Scientist: The target is a PTS EIIB type-1 domain-containing protein from Gammaproteobacteria, possibly just one domain of it. The binder is a nanobody, numbered sequentially rather than by an antibody scheme.

The target sequence is MINDKGNLQAKAQKILKALGGIENIVAGKIDNCATRLRIQVKDIEIVNEGLLRRQGALGFIHLQDNQIQVVFFDVHTLAEELRIQAAH

The starting nanobody is QVQLVESGGGLVRPGGSLRLSCAASGSTSSIVAMGWYRQAPGKQRELVARIGKRGTTIYADSVKGRFTISRDNAKNAVYLQMNSLKPEDTAVYYCNAYVNTGEAEDYWGQGTQVTVSS

Co-folded model of the target and the binder:
């Protein structure tokens, strides 16, 4: 039986892979508000939005300097887990 | 499926140079990035350099200024020019291809040994 923390950890791992892996994320540049993840990546062209949608992404906003914002339901705990995994 | 074949490893003295090559075959149109990772005995595999389809490069801090990655998209090949080699660069170097059609997947070559020693 998978617990809620295990599901969050697995979801975050899949999101990081869809973003091109940890090596594609600018260190310390995972931020969020109540409804969006805000992530600066090194190469936007390798981000897989289809896989992000499979993990619950509702929309995408592309900004300058390779920032992608990803709309999620219930972002706070997801963003914290992503920061933990991206930091090692 | 993607197959990767590396070449160019060897033994070199400190300060020397090597050029690694890797050619991809198979379902190569799905490759969105290629690169090189390395693994020394008893250590985890680490990124060395990666290059995307549009030429965006990522380097490990330990190799910046000494290593240069390049890509030939027509040949689906990637190259790593390694200059000013140090003993700490000793490792097995693995070619990698990142594919993102369907699930995001990494494909790996068999590895080529680079040894930097007096």
């Amino acid at each position: 039986m998978i617990n809620d923390k295990g599901n969050l950890q697995a979801k975050a791992q899949k999101i990081l892979k869809a973003l091109g892996g940890i090596e594609n994320i600018v260190a310390g540049k995972i931020d969020n508000c109540a409804t969006r993840l805000r992530i600066q990546v090194k190469d936007i062209e390798i981000v897989n939005e289809g896989l992000l949608r499979r993990q619950g992404a509702l929309g995408f906003i592309h900004l300058q300097d390779n920032q992608i914002q990803v709309v999620f339901f219930d972002v706070h705990t997801l963003a914290e887990e992503l920061r933990i995994q991206a930091a090692h | 499926q993607v197959q990767l074949v590396e070449s160019g490893g060897g033994l070199v003295r400190p300060g020397g140079s090597l050029r690694l090559s890797c050619a991809a075959s198979g379902s190569t149109s799905s490759i969105v990035a290629m690169g090189w990772y390395r693994q020394a005995p008893g250590k985890q595999r680490e990124l060395v350099a990666r290059i995307g389809k549009r030429g965006t490069t990522i380097y490990a801090d330990s190799v910046k200024g000494r290593f240069t990655i390049s890509r030939d998209n027509a040949k689906n090949a990637v190259y790593l020019q390694m200059n000013s080699l140090k003993p700490e660069d000793t490792a097995v170097y693995y070619c990698n291809a990142y594919v993102n059609t369907g699930e995001a997947e990494d494909y790996w070559g068999q590895g080529t040994q680079v040894t930097v020693s007096s």

Where does it sit?

Colleague: On a patch of helices and loops, rich in charged residues, that spans roughly K14 to N24 and K42 to R54 of the target. All three CDRs take part, and the binder's framework residues Y37 and L47 meet target E23. Every structure and binding change here is computed, not measured in the lab.

Scientist: Each candidate mutates the baseline, the best binder so far. Would one expect I58H with G102M to bind less well than the start?

Colleague: Yes, weaker binding is predicted. I58 in CDR2 rests against target K42, while G102 in CDR3 only grazes the target. The candidate has no reliable modelled placement, so contacts can't explain the decline.

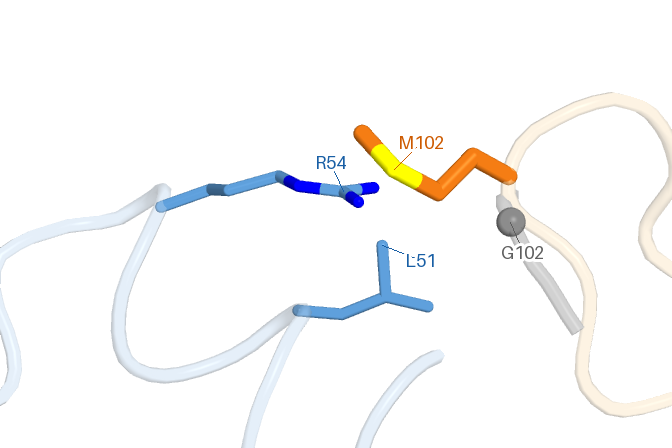
G102M overlaid on the baseline pose near target L51 and R54, with the old side chain gray, the new orange and target residues blue. These views use one predicted model apiece and draw its polar contacts as dashes; the text goes by what most predictions agree on, which may be fewer bonds.

Scientist: Give a verdict on A33S with I58V: tighter, looser, or the same?

Colleague: Looser, by prediction. Serine adds polarity in CDR1 beside the target's hydrophobic I46, and valine shortens the side chain against K42. Either might hurt, but the pose is too uncertain to tell.

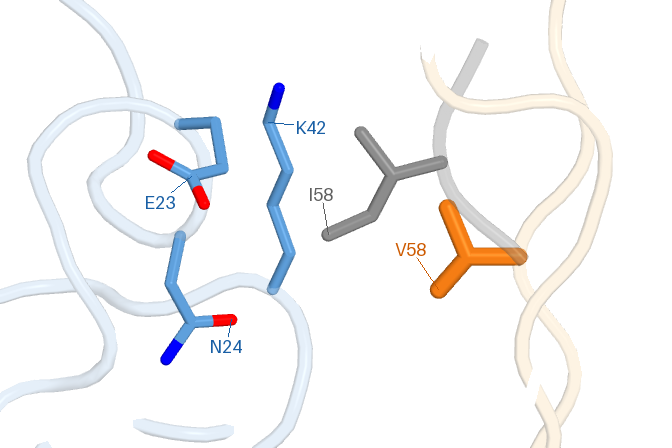
I58V with target E23, N24 and K42.

Scientist: What happens to binding with T56V and G102Y?

Colleague: It is predicted to go up, making this the baseline. V56 in CDR2 lies against target D43 as threonine did. Y102 now leans on target R54 and makes a backbone hydrogen bond with it, while binder N100 bonds to N48 through its side chain instead of its backbone. Aromatic rings suit arginine's flat face, though neither mutation is tested alone.

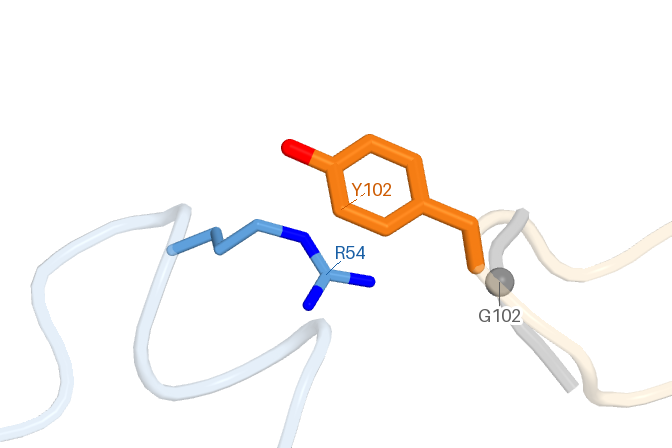
G102Y with target R54.

Scientist: If we swap in V32L and R54Y, does the binder hold on any differently?

Colleague: Not really; the prediction is about the same, so the baseline stays. L32 in CDR1 still meets target I46, and Y54 in CDR2 still meets E45. CDR3 gains hydrogen bonds around target K17, A18 and G21 but loses those to N48 and R54, perhaps an even trade.

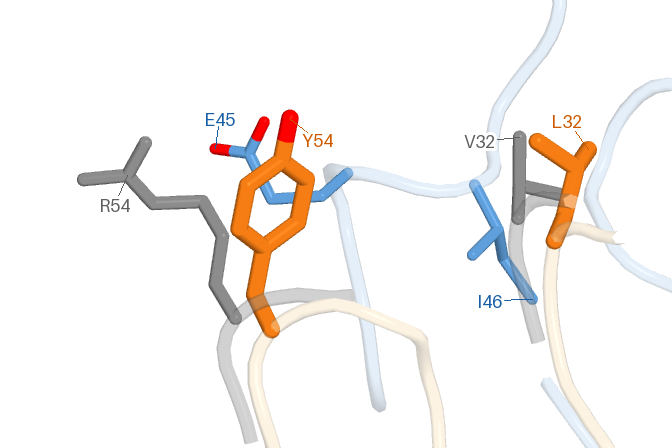
R54Y and V32L with target E45 and I46.

Scientist: Would one expect R50F with Y102V to bind less well?

Colleague: Yes, much weaker binding is expected, with no dependable pose. R50 in CDR2 donates a hydrogen bond to the backbone of target G20, which phenylalanine's side chain cannot do. Valine also removes the ring beside target R54.

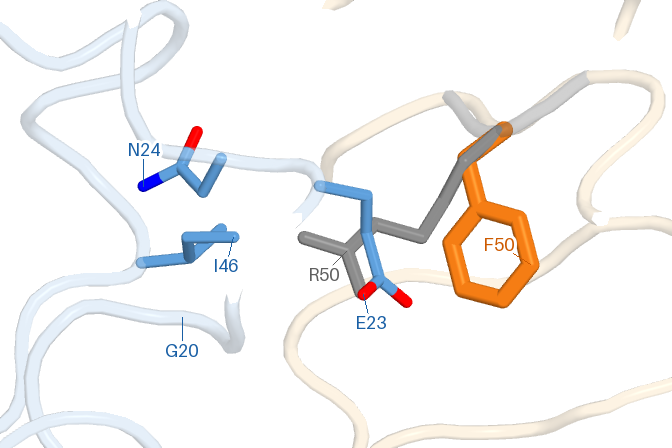
R50F overlaid on the baseline pose near target G20, E23, N24 and I46.

Scientist: Your verdict on V32L, R54F and N100H?

Colleague: Looser, as modelled. L32 and F54 keep their contacts with target I46 and E45. H100 in CDR3 still touches N48 but lacks asparagine's hydrogen bonds to it and to the I46 backbone. Since similar mutations at 32 and 54 were neutral, I suspect the lost amide.

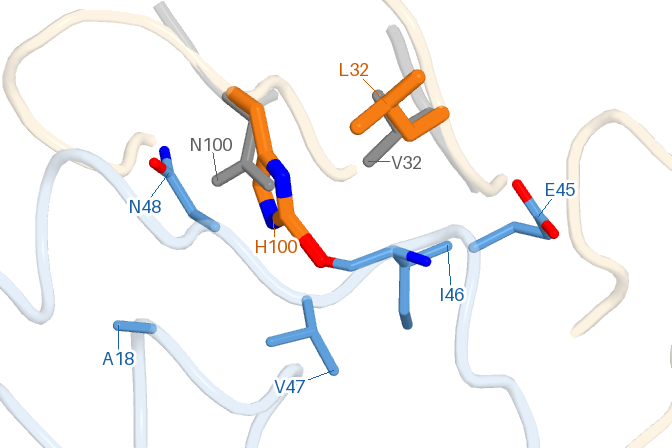
N100H and V32L with target A18, E45, I46, V47 and N48.

Scientist: What do V32Y and I58E do to binding?

Colleague: It is predicted to drop sharply. Tyrosine may be too bulky where valine meets target I46. Glutamate could pair with K42, but would also sit near the acidic E23. With the placement unresolved, these remain guesses.

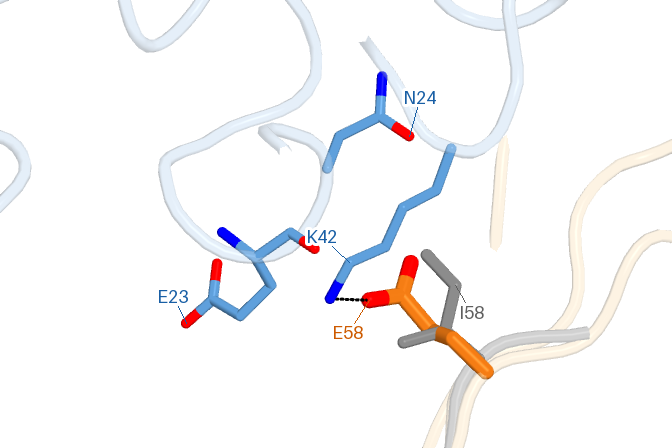
I58E with target E23, N24 and K42.

Scientist: With A33T and G52Q, does the hold change?

Colleague: Yes, it is predicted to lose much of its hold. Binder A33 only brushes target I46, and G52 in CDR2 only brushes D43. Larger side chains might crowd these spots, but no trustworthy pose shows that.

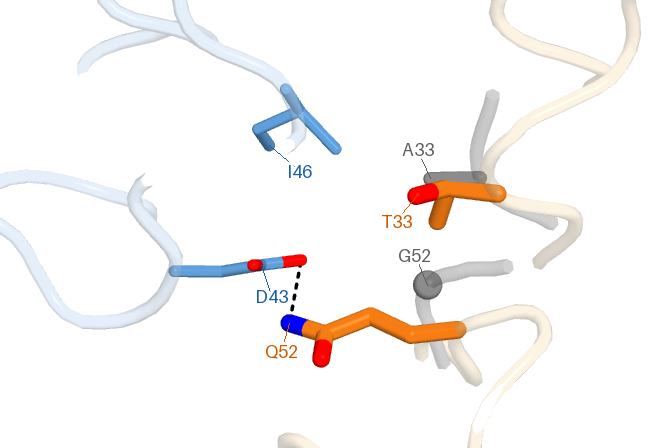
G52Q and A33T with target D43 and I46.

Scientist: Is weaker binding predicted for V32Y, R50H and V56R?

Colleague: Yes, it is predicted to be far weaker, and the pose is uncertain. Tyrosine again adds bulk by target I46, histidine lacks arginine's reach toward G20, and a long, charged side chain replaces the valine against D43. Their effects can't be separated.

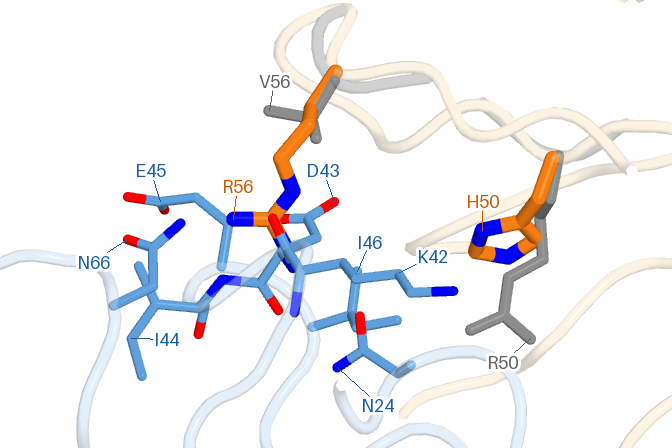
R50H and V56R overlaid on the baseline pose near target N24, K42, D43, E45 and I46.

Scientist: Tighter, looser or the same for Y98P, Y102L and D106N?

Colleague: Looser is the prediction, without a clear placement. In the baseline's CDR3, Y98 hydrogen-bonds to the target's K17 backbone and covers G20 and I46, while D106 forms a salt bridge with K17. The candidate gives up that hydroxyl, that charge and the ring at 102, and proline constrains the backbone.

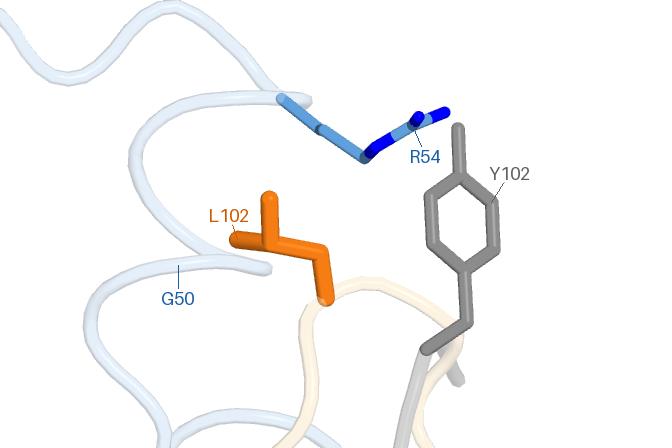
Y102L with target G50 and R54.

Scientist: How does binding respond to G52T with I58T?

Colleague: It is expected to rise a great deal, and this becomes the baseline. T52 hydrogen-bonds to target D43 and nestles against it and I46. T58 replaces simple contact with hydrogen bonds to K42 and the E23 backbone. Binder R54 gains a salt bridge with D43, and V56 reaches K42. Threonine's compact mix of hydroxyl and methyl seems to suit this mostly polar patch, though the pair shares the credit.

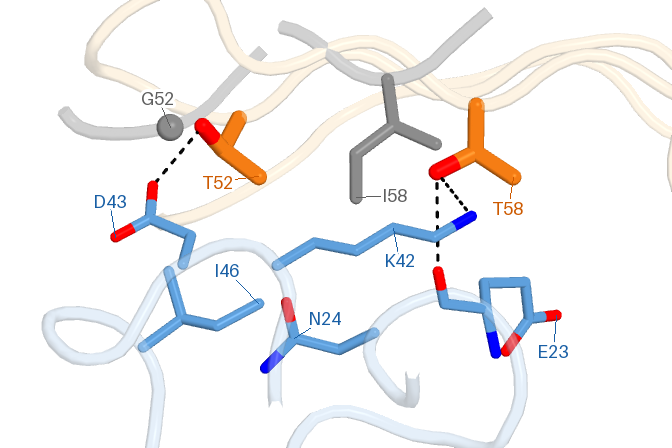
I58T and G52T with target E23, N24, K42, D43 and I46.

Scientist: If we put in R50K and E103Q, is the grip any different?

Colleague: Yes, the modelled grip is far weaker. K50 keeps the bond to target G20 and even adds a salt bridge with E23, but binder Y37 loses E23 and A104 loses K17. Position 103 in CDR3 goes from marginal contact to nothing lasting. Keeping a charge may not preserve the contacts around it.

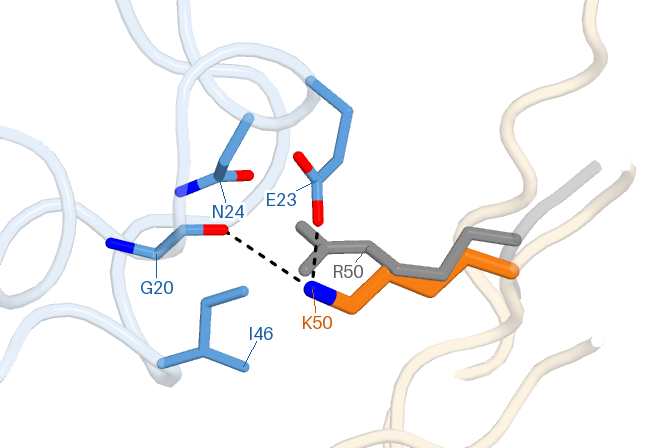
R50K with target G20, E23, N24 and I46.

Scientist: Would one expect T52N with Y102R to bind less well?

Colleague: Yes, a large loss is expected. Asparagine lacks the methyl group that may help T52 fit against target I46, and R102 brings positive charge toward target R54. Both are inferences, since the complex has no settled pose.

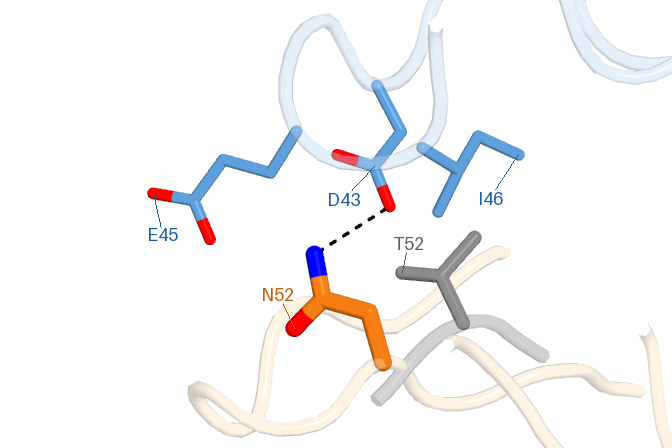
T52N with target D43, E45 and I46.

Scientist: What is the verdict on T101V with Y102V?

Colleague: Predicted looser. Both CDR3 positions keep their backbone hydrogen bonds, to target N48 and R54 respectively, and binder E103 gains a salt bridge with R54. But V102 no longer lies against that arginine, which suggests the ring contributes.

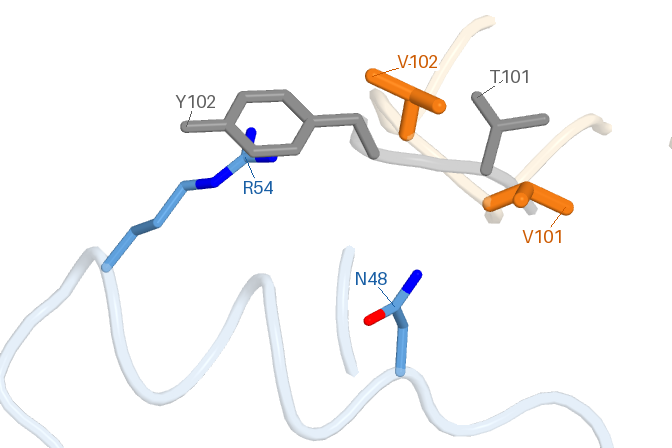
Y102V and T101V with target N48 and R54.

Scientist: What happens with Y102D and E103D?

Colleague: The computed binding goes down. Aspartate might seem a natural partner for target R54, yet D102 only skims it and L51, losing the backbone bond and the ring's contact. The shortened D103 finds no consistent partner.

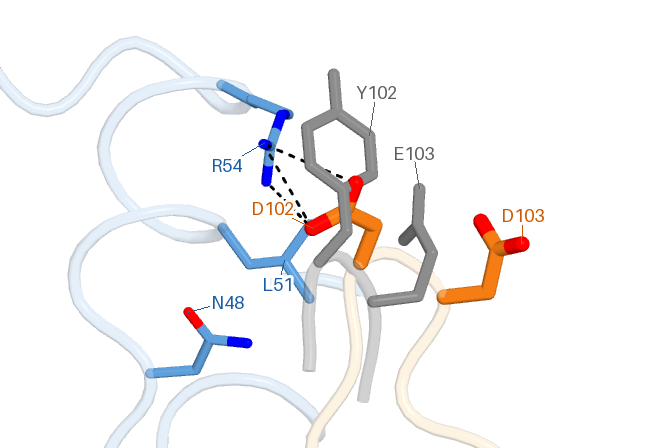
Y102D and E103D with target N48, L51 and R54.

Scientist: Swap in Y98R and Y102H. Does it hold on differently?

Colleague: Not really; the computed hold is comparable, and the baseline stands. Both positions keep their hydrogen bonds but lose close contact, 98 with target K17, G20 and I46, and 102 with R54. New backbone bonds from binder E103 to N48 and A104 to K17 may compensate.

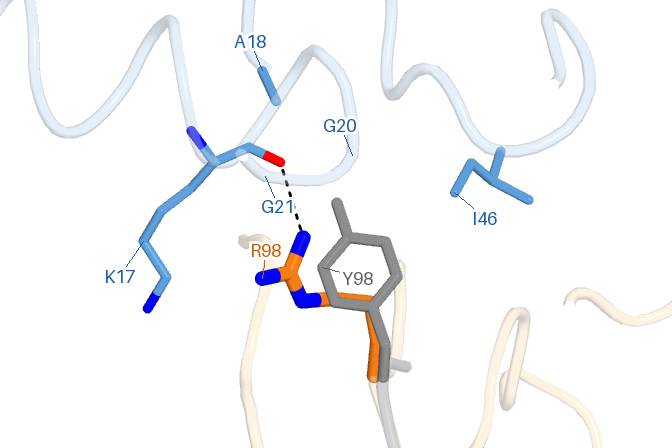
Y98R with target K17, A18, G20, G21 and I46.

Scientist: Is weaker binding expected with V56N and Y102F?

Colleague: Yes, much weaker binding is predicted. Asparagine replaces the valine lying across target K42 and D43, and phenylalanine keeps the ring but drops the hydroxyl. No credible pose emerges to explain so large a fall.

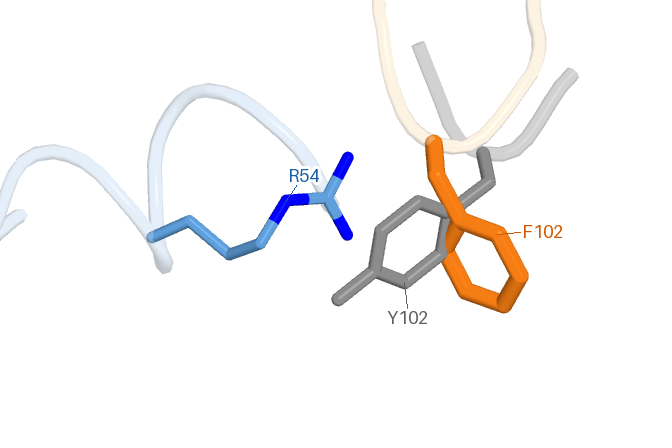
Y102F with target R54.

Scientist: Give a verdict on E103A with D106P.

Colleague: Far looser in the prediction, with the placement in doubt. E103 has little contact to lose, whereas D106P removes the charge paired with target K17 and may distort CDR3. That makes it my suspect, though it isn't isolated.

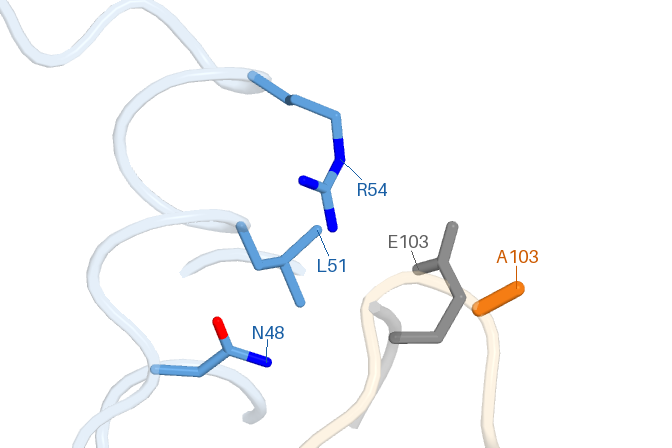
E103A overlaid on the baseline pose near target N48, L51 and R54.

Scientist: What happens to binding with Y98L, T101G and A104V?

Colleague: It is predicted to go up, giving a new baseline. L98 keeps only the contact with target G20, and G101 retains the backbone bond to N48. V104 in CDR3 extends alanine's contact with K17 to N48 and L51, and binder R50 regains a salt bridge with E23. Valine plausibly fills that space better, but all three mutations arrive together.

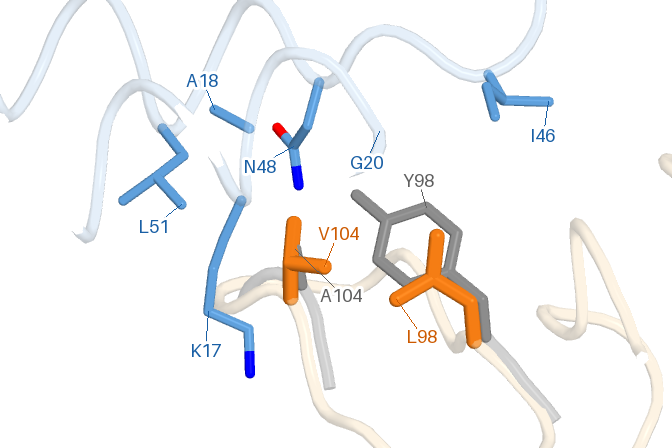
A104V and Y98L with target K17, A18, G20, I46, N48 and L51.

Scientist: Which design comes out best overall?

Colleague: That one, carrying G52T, T56V, I58T, Y98L, T101G, G102Y and A104V. It is predicted to bind far better than the start, with a confidently modelled interface.

Its sequence is QVQLVESGGGLVRPGGSLRLSCAASGSTSSIVAMGWYRQAPGKQRELVARITKRGVTTYADSVKGRFTISRDNAKNAVYLQMNSLKPEDTAVYYCNALVNGYEVEDYWGQGTQVTVSS

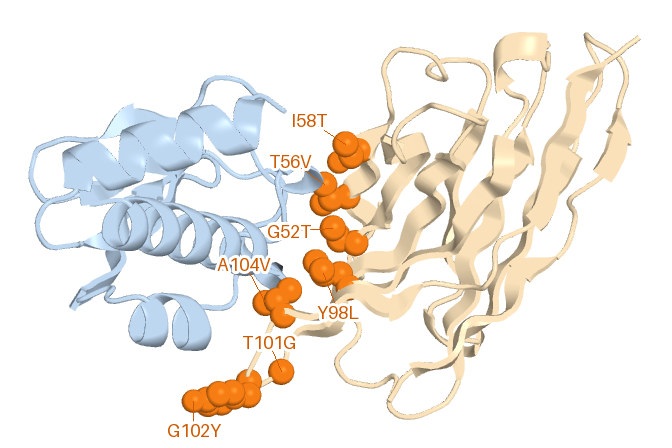
The final complex, with the target pale blue, the binder pale orange and side chains that differ from the start as orange spheres.

Scientist: So what does this target want from a binder?

Colleague: In CDR2, the predictions favor threonines at 52 and 58 to hydrogen-bond with target D43, K42 and E23, with valine at 56. Arginine at 50, alongside binder Y37 and L47, serves E23, and arginine at 54 pairs with D43 and E45. In CDR1, a modest aliphatic side chain at 32 meets target I46.

In CDR3, they favor asparagine at 100 for the I46 backbone, tyrosine at 102 against target R54, valine at 104 by L51, and aspartate at 106 for K17. Position 98 tolerates quite different side chains, and 101 bonds through its backbone.

Because mutations come in groups, the warnings are tentative. The predictions argue against replacing binder R50, or placing tyrosine at 32, longer polar residues at 52 or 56, charge at 102, or proline at 98 or 106.